The target is DUF3010 domain-containing protein, from Gammaproteobacteria (the sequence may be one domain of it): MKILGIELNAKEAVLCLMASESGLFNVMECRTRGIELRDAETAEGVRGFQFQMIKLIDDYAIDKVVIKQRHAKGKFAGSTNSFKMEAAIQLIDTVSVEVIPATEIKETLKKNPLDYNMKDLELRKFQEDAFYTAYTFALRDL
The binder is a 66-residue minibinder, and this starting sequence is the first baseline: SEEEIREFIEKVEEILRLMRELVRELEEARRAGDDKKARKTQVIIEIYLKNFARFLEDFIEEMARQ

Predicted starting complex, target first:
Amino acid sequence: MKILGIELNAKEAVLCLMASESGLFNVMECRTRGIELRDAETAEGVRGFQFQMIKLIDDYAIDKVVIKQRHAKGKFAGSTNSFKMEAAIQLIDTVSVEVIPATEIKETLKKNPLDYNMKDLELRKFQEDAFYTAYTFALRDL
Amino acid sequence: SEEEIREFIEKVEEILRLMRELVRELEEARRAGDDKKARKTQVIIEIYLKNFARFLEDFIEEMARQ
Repeated sequence: MKILGIELNAKEAVLCLMASESGLFNVMECRTRGIELRDAETAEGVRGFQFQMIKLIDDYAIDKVVIKQRHAKGKFAGSTNSFKMEAAIQLIDTVSVEVIPATEIKETLKKNPLDYNMKDLELRKFQEDAFYTAYTFALRDL
Repeated sequence: SEEEIREFIEKVEEILRLMRELVRELEEARRAGDDKKARKTQVIIEIYLKNFARFLEDFIEEMARQ
């Protein structure tokens, strides 16, 4: 199955494309490492973001999209733009979309630690949390 | 239970099949001189072996409680 791991920040959806079977994964080549929300203040801007996400999902035949949970309130809450992107992705009806609890990611990494650089997986450092989100979902099958 | 052991054995068989495919991919990358792909494939194999070892330990502990 093909899993798209996503970390949302104020600027963009950061991506990690993963293939997985029985907890065994491989990091797949993707034409982009992120999709930007260029104008969060207009419907056209948000629709443009959603369209690019839909196009990526279709082009890579992605089976599952998983998004790292962020806090909705408090000092460490996700940005308002990140929640606009989350909603736009959740409204996509051609693929299963799930928000992965931050606690599940932490528990998975505690039980299955990784002592490897993102470079060893042909990923950039800023993709680390997108990768951990997909990794967490993939290990549910183990 | 007997069913749990049977399901475990089937899972191990599938994992071994997948690992053989990965080892072939690693050998191909090395033969082609593709050092980046070889390093990536080796890292993936190492991660999976570590995760599987933990899974085995958990399964053994669960059986011992039964």
Every structure here is a computed model, and every change in binding is a prediction, not a measurement.

Is K40W likely to strengthen binding? K40 sits in the binder's helix 2. In the baseline its side chain H-bonds to the backbone of the target's V27, forms a salt bridge with the target's E122, and lies against V27, L121 and E122. The edit trades a long, positively charged chain for a bulky, neutral aromatic one.

No, it probably weakens it, and the predicted drop is large. The model finds no dependable placement for W40, so there are no new contacts to read. A likely reason is charge: tryptophan cannot replace lysine's salt bridge with E122. The baseline stays as it was.

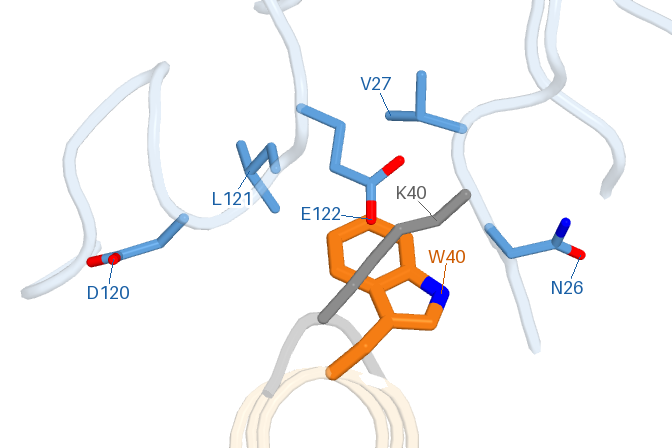
K40W in close-up, with the old side chain in gray, the new one in orange and the target's N26, V27, D120, L121 and E122 in blue. Only one of the repeated predictions is pictured each time, with dashes for its possible hydrogen bonds; the text goes by what most predictions agree on, which may be fewer bonds.

Can I order R39D plus I47L without worrying about losing binding? Both residues are in helix 2. R39 forms a salt bridge with the target's D120, while I47 nestles against the target's F25, L114 and Y116. One edit reverses a charge; the other swaps one greasy side chain for another of similar size.

No, binding likely drops, again by a large margin. Neither new side chain settles into a trustworthy position in the model. D39 would bring a negative charge toward the negative D120, which may well hurt, but the two edits came together and this variant cannot say how much each contributes. The baseline is unchanged.

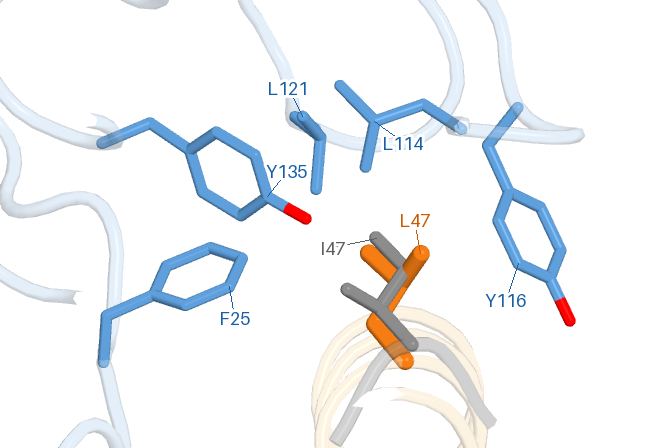
I47L in close-up, with the target's F25, L114, Y116, L121 and Y135.

Does M19L leave binding intact? M19 is in helix 1, at the edge of the interface, with only a glancing contact to the target's L24. The edit keeps the position hydrophobic but replaces a flexible chain with a branched one.

Yes, and it is predicted to improve it. The contacts don't explain why: L19 has no lasting contact with the target, and elsewhere the binder's R54 loses its H-bond to N112 and its packing there. The gain is best taken as an observation without a visible cause. M19L is carried forward, so the baseline now has L19.

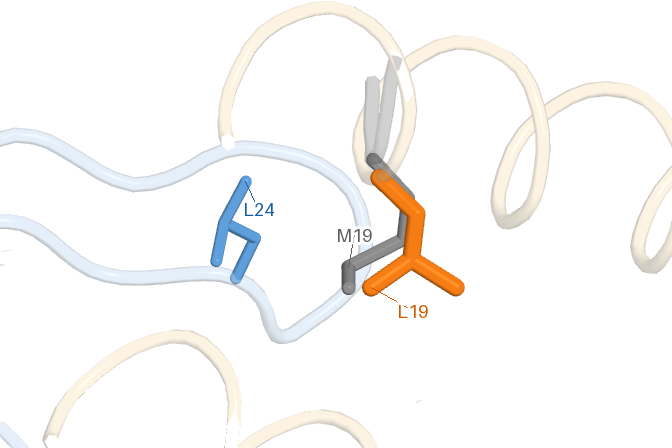
M19L in close-up, with the target's L24.

Is E14P likely to strengthen binding? E14 is in helix 1, facing the target's S22. It H-bonds to S22 and packs against it, although its negative charge also lies near that of the target's E21.

No, it probably weakens it. P14 only grazes E21 and S22. The nearby I15 gains packing on S22, but Y48 loses its H-bond to the S22 backbone. Proline's side chain has no polar group to replace glutamate's H-bond, which probably contributes. The baseline keeps E14.

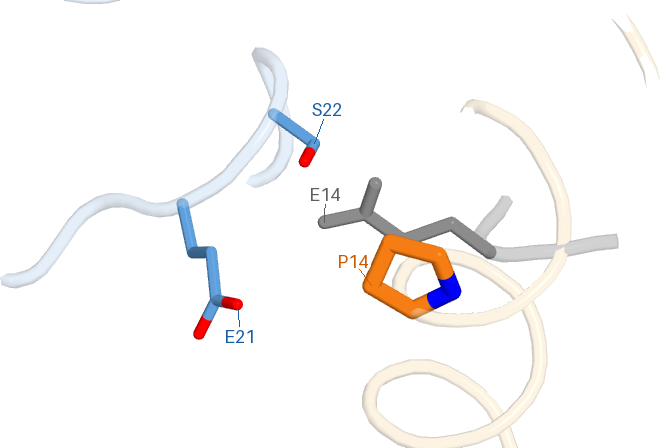
E14P in close-up, with the target's E21 and S22.

Can I order N51L without worrying about losing binding? N51, in helix 2, packs against the target's N112 and H-bonds to the target's Y135. Leucine is about the same size but entirely nonpolar.

No, binding likely drops. L51 still packs on N112 and adds L139 and L142, and the binder's I44 picks up L121. So the variant has more greasy contact and is still predicted to be weaker. The probable cost is polarity, since leucine cannot make the H-bond to Y135. The baseline keeps N51.

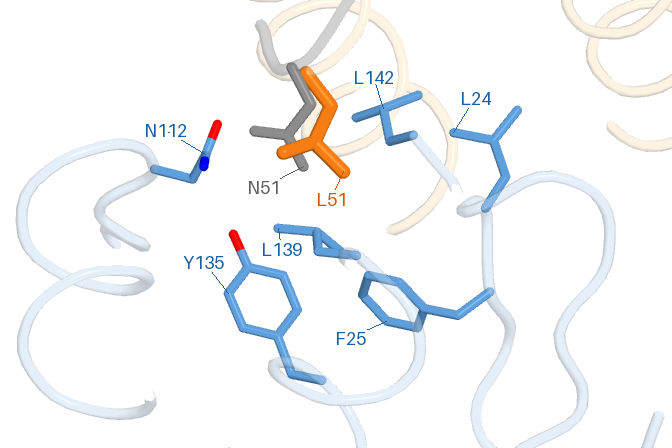
N51L in close-up, with the target's L24, F25, N112, Y135, L139 and L142.

Does I15L leave binding intact? I15 is in helix 1 and makes only a marginal contact with the target's L142. The edit moves a branch point along the side chain without changing its size or greasiness.

No, it is predicted to impair binding. L15 has no lasting contact with the target, but so little was there before that the contacts don't account for the loss. The baseline keeps I15.

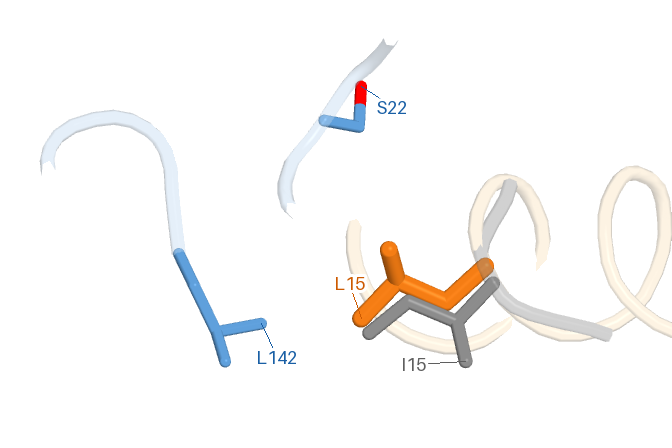
I15L in close-up, with the target's S22 and L142.

Is I47L with K50R likely to strengthen binding? I47 packs against the target's F25, L114 and Y116, and K50, one turn further along helix 2, H-bonds to Y116. Both edits are conservative on paper: greasy for greasy, positive for positive.

No, it probably weakens it, and by a lot. L47 touches the same three target residues as I47 did. R50 merely brushes Y116, without the H-bond, while N51 gains packing on L139. Those shifts look too small to explain such a large predicted drop, and the variant cannot show which edit is responsible. The baseline stands.

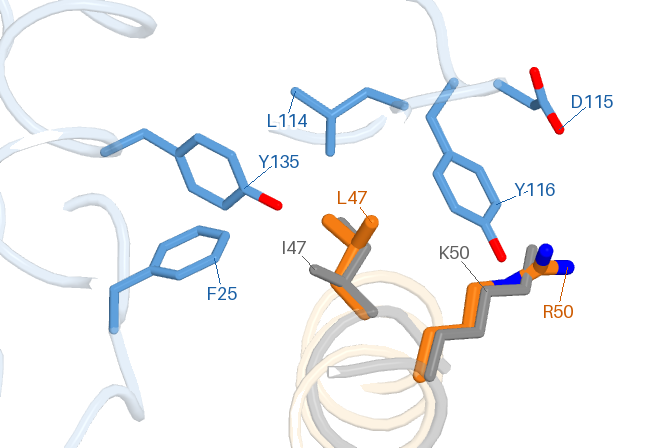
I47L and K50R in close-up, with the target's F25, L114, D115, Y116 and Y135.

Can I order R39N plus K50Y without worrying about losing binding? R39 holds its salt bridge with the target's D120, and K50 its H-bond to Y116. Each edit removes a positive charge.

Yes, binding should hold roughly steady. That is a little surprising, because N39 only skims D120, Y50 only skims Y116, and E14 loses its packing on S22. The contacts show losses but nothing that offsets them. With no clear predicted gain, the variant is not adopted and the baseline remains.

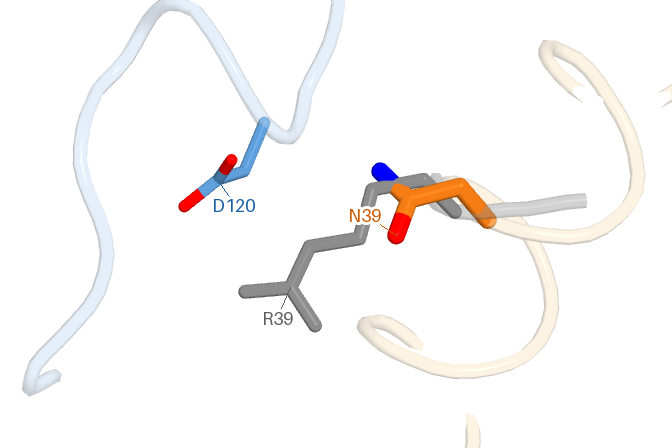
R39N in close-up, with the target's D120.

Does E14A with E46K leave binding intact? E14 H-bonds to the target's S22 and packs on it, near the like-charged E21. E46, in helix 2, H-bonds to Y116 and packs there too. One edit trims a side chain to a stub; the other reverses a charge.

No, it is predicted to impair binding. A14 has only slight contact with S22, and K46 keeps its packing on Y116 but not the H-bond. Three more polar links disappear: R17 with E21, R39 with D120, and K50 with Y116. The combined loss of polar contacts is a plausible reason, though the two edits can't be separated. The baseline is unchanged.

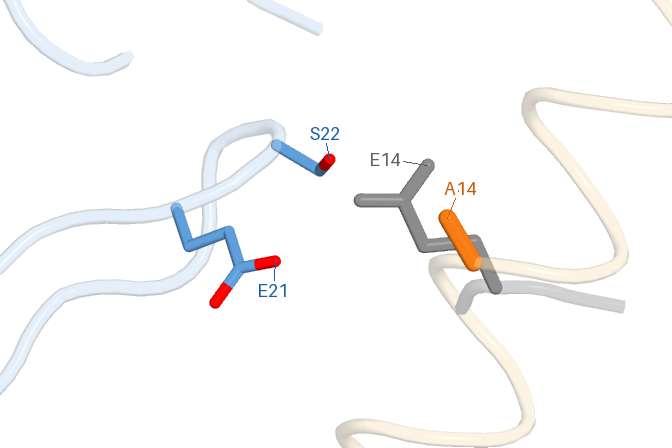
E14A in close-up, with the target's E21 and S22.

Is L18Y likely to strengthen binding? L18 is in helix 1 and packs against the target's E21 and L24. Tyrosine offers a larger, aromatic surface with a polar tip.

No, it probably weakens it. Y18 keeps both contacts and adds S22, yet R17 loses its salt bridge with E21. Perhaps the larger ring fits less comfortably where leucine was enough. The baseline keeps L18.

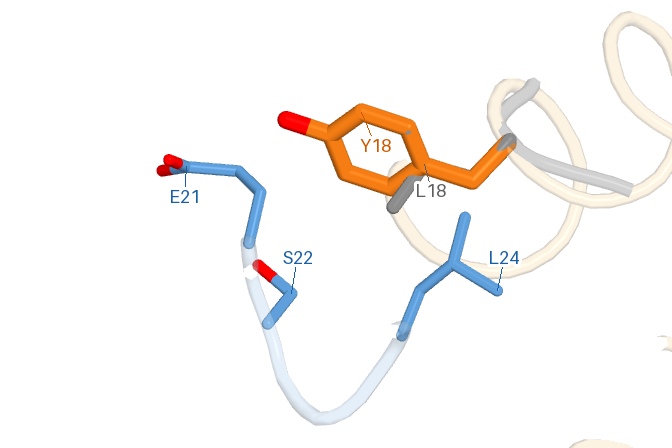
L18Y in close-up, with the target's E21, S22 and L24.

Can I order K40E without worrying about losing binding? This returns to K40, with its H-bond to the V27 backbone, its salt bridge with E122 and its packing on V27, L121 and E122. Here the positive charge becomes a negative one.

No, binding likely drops. E40 has only faint contact with V27, D120, L121 and E122. Two of those four target residues are acidic, so like charges now sit near each other, which probably explains the loss. The baseline keeps K40.

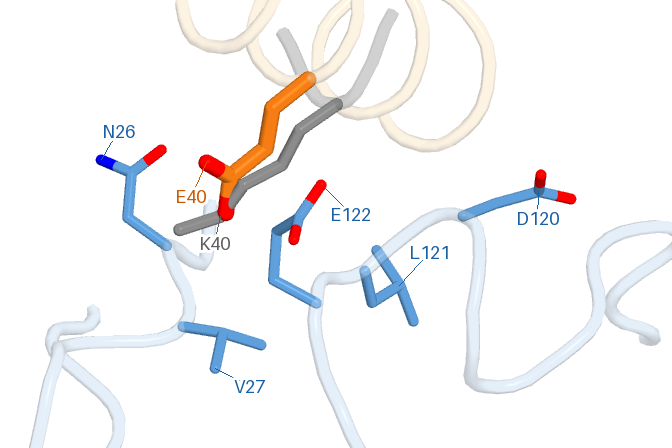
K40E in close-up, with the target's N26, V27, D120, L121 and E122.

Does I47T with Y48F leave binding intact? I47 packs on the target's F25, L114 and Y116. Its neighbor Y48 H-bonds to the backbone of S22 and packs on G23 and L24. The first edit makes a greasy residue smaller and more polar; the second removes a hydroxyl.

Yes, it is predicted to be essentially untouched. T47 keeps only F25, and F48 keeps its packing but not the H-bond. E14 also loses packing on S22, R17 its salt bridge with E21, and K40 its packing on V27. On the other side, K50 gains a salt bridge with the target's D115, which may make up for some of this. With no clear gain, the baseline stays.

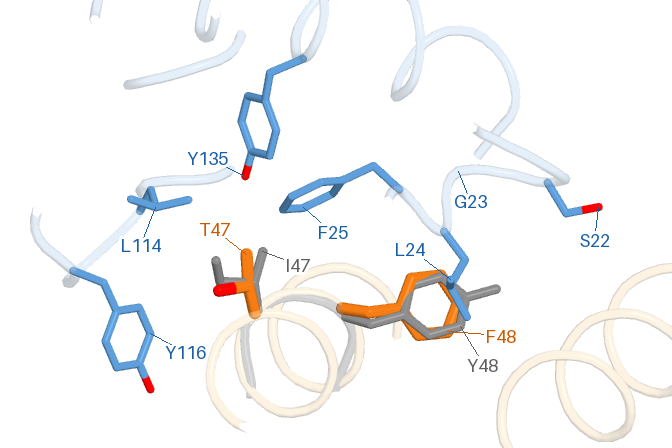
Y48F and I47T in close-up, with the target's S22, G23, L24, F25, L114, Y116 and Y135.

Is E14D with Y48N likely to strengthen binding? E14 H-bonds to S22 and packs on it, with its charge close to E21's. Y48 H-bonds to the S22 backbone and packs on G23 and L24. Both edits shorten the side chain while keeping it polar.

Yes, likely, and the predicted gain is large. D14 keeps the H-bond to S22. N48 now packs on L24 and F25 and H-bonds to the backbone of F25. Around them, K11 gains packing on S22, and I15 and L19 on L24, while L22 gives up L24. The smaller side chains may let helix 1 residues make closer contact here, but the edits arrive together, so neither can claim the credit. Both are carried forward, and the baseline now has D14, L19 and N48.

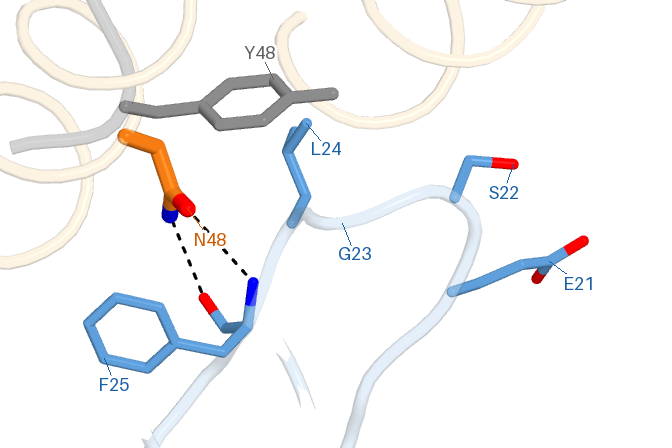
Y48N in close-up, with the target's E21, S22, G23, L24 and F25.

Can I order I15M plus A29Y without worrying about losing binding? In the new baseline I15 packs on the target's L24. A29, near the end of helix 1, has no lasting contact with the target.

Yes, binding should hold about steady. M15 packs on S22 as well as L24, and Y29 still makes no lasting contact. L18 gains F25, and K37 gains salt bridges with the target's E29 and E122, while R17 loses its own with E21. These gains and losses may roughly cancel. The baseline is kept.

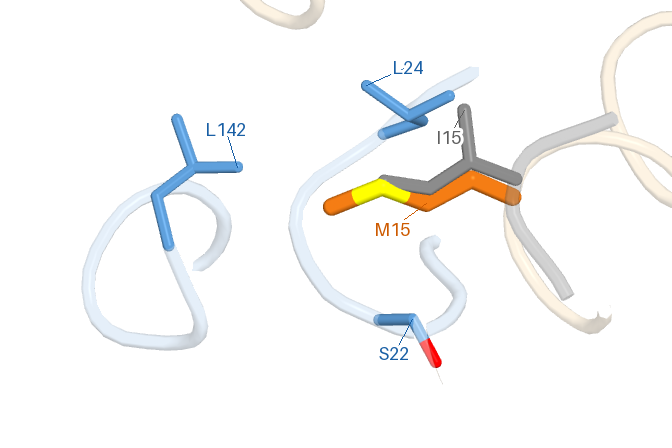
I15M in close-up, with the target's S22, L24 and L142.

Does I47F leave binding intact? I47 still packs on F25, L114 and Y116, two of them aromatic. Phenylalanine would put another ring beside them.

No, it is predicted to impair binding. F47 keeps all three contacts and adds L121, but R17 loses its salt bridge with E21. A ring may simply be too large for a place that isoleucine fills. The baseline keeps I47.

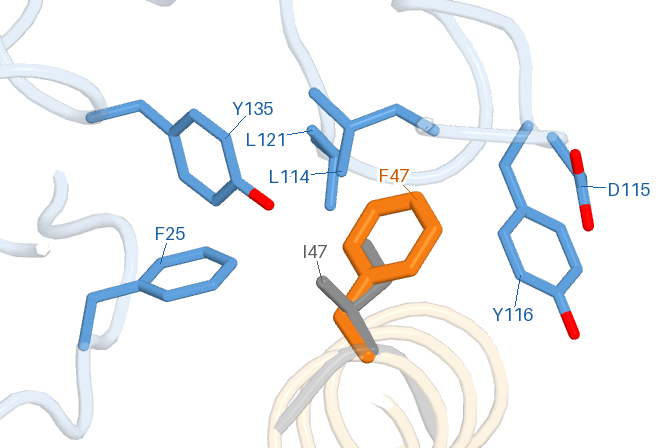
I47F in close-up, with the target's F25, L114, D115, Y116, L121 and Y135.

Is R39N with R54H likely to strengthen binding? R39 has its salt bridge with D120. R54, toward the end of helix 2, H-bonds to the backbone of K111 and to N112, and packs on both.

No, it is probably neutral. N39 just grazes D120, and H54 keeps only its packing on K111. Several polar contacts go, yet the predicted binding hardly moves, and the contacts don't say why. The baseline is not replaced.

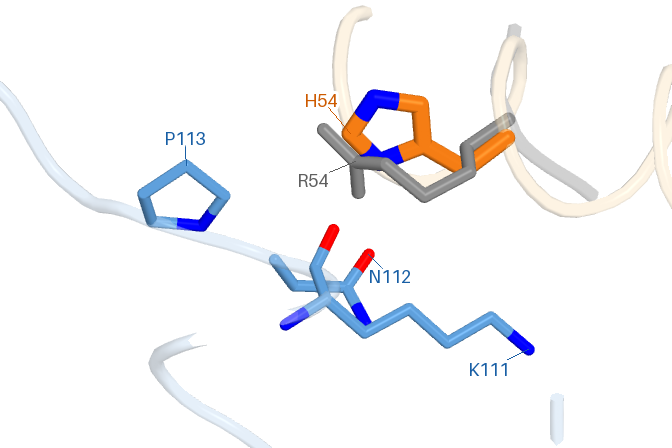
R54H in close-up, with the target's K111, N112 and P113.

The best design overall is therefore the baseline carrying M19L, E14D and Y48N, predicted to bind far better than the starting design: SEEEIREFIEKVEDILRLLRELVRELEEARRAGDDKKARKTQVIIEINLKNFARFLEDFIEEMARQ

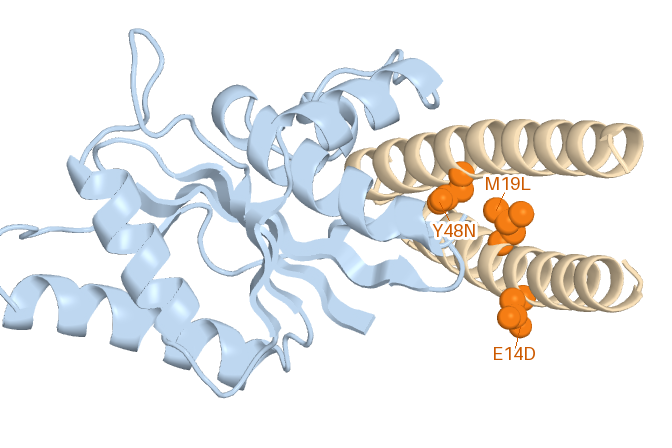
The whole final complex, with the target in pale blue, the binder in pale orange and the side chains that differ from the start as orange spheres.

What does this target want from a binder? The predictions favor two helices that match greasy side chains to its F25, L114, Y116 and L24, and place polar or charged ones around them.

Position 40 gives the clearest lesson: keep lysine, which answers the acidic E122 and reaches the V27 backbone. Both tryptophan and glutamate are predicted to be worse. Position 51 favors asparagine, whose H-bond to Y135 seems worth more than leucine's extra packing. Position 47 suits isoleucine. Phenylalanine is predicted to be weaker, leucine appears only in variants that fall far, always beside another edit, and threonine holds steady alongside Y48F. Position 18 favors leucine over tyrosine.

Near S22, position 14 appears to want a short acid that can H-bond. Proline is predicted to be worse, as is alanine when paired with E46K. Aspartate does very well beside N48, the small polar residue that reaches the F25 backbone, though that pair is untested apart. At position 15, leucine is predicted to hurt, while methionine is tolerated alongside A29Y. Leucine at position 19 helps for reasons the contacts don't reveal.

Some contacts look more expendable. Asparagine at position 39 is tolerated in two paired variants, as are tyrosine at 50 and histidine at 54, each in one of them. Aspartate at 39 is riskier, since it faces D120, though it was tried only with I47L. K11, V43 and I44 also touch the target but were never varied, so keeping them is the cautious choice. Above all, the predictions advise against placing negative charge near D120 and E122, and against assuming that more contact means better binding.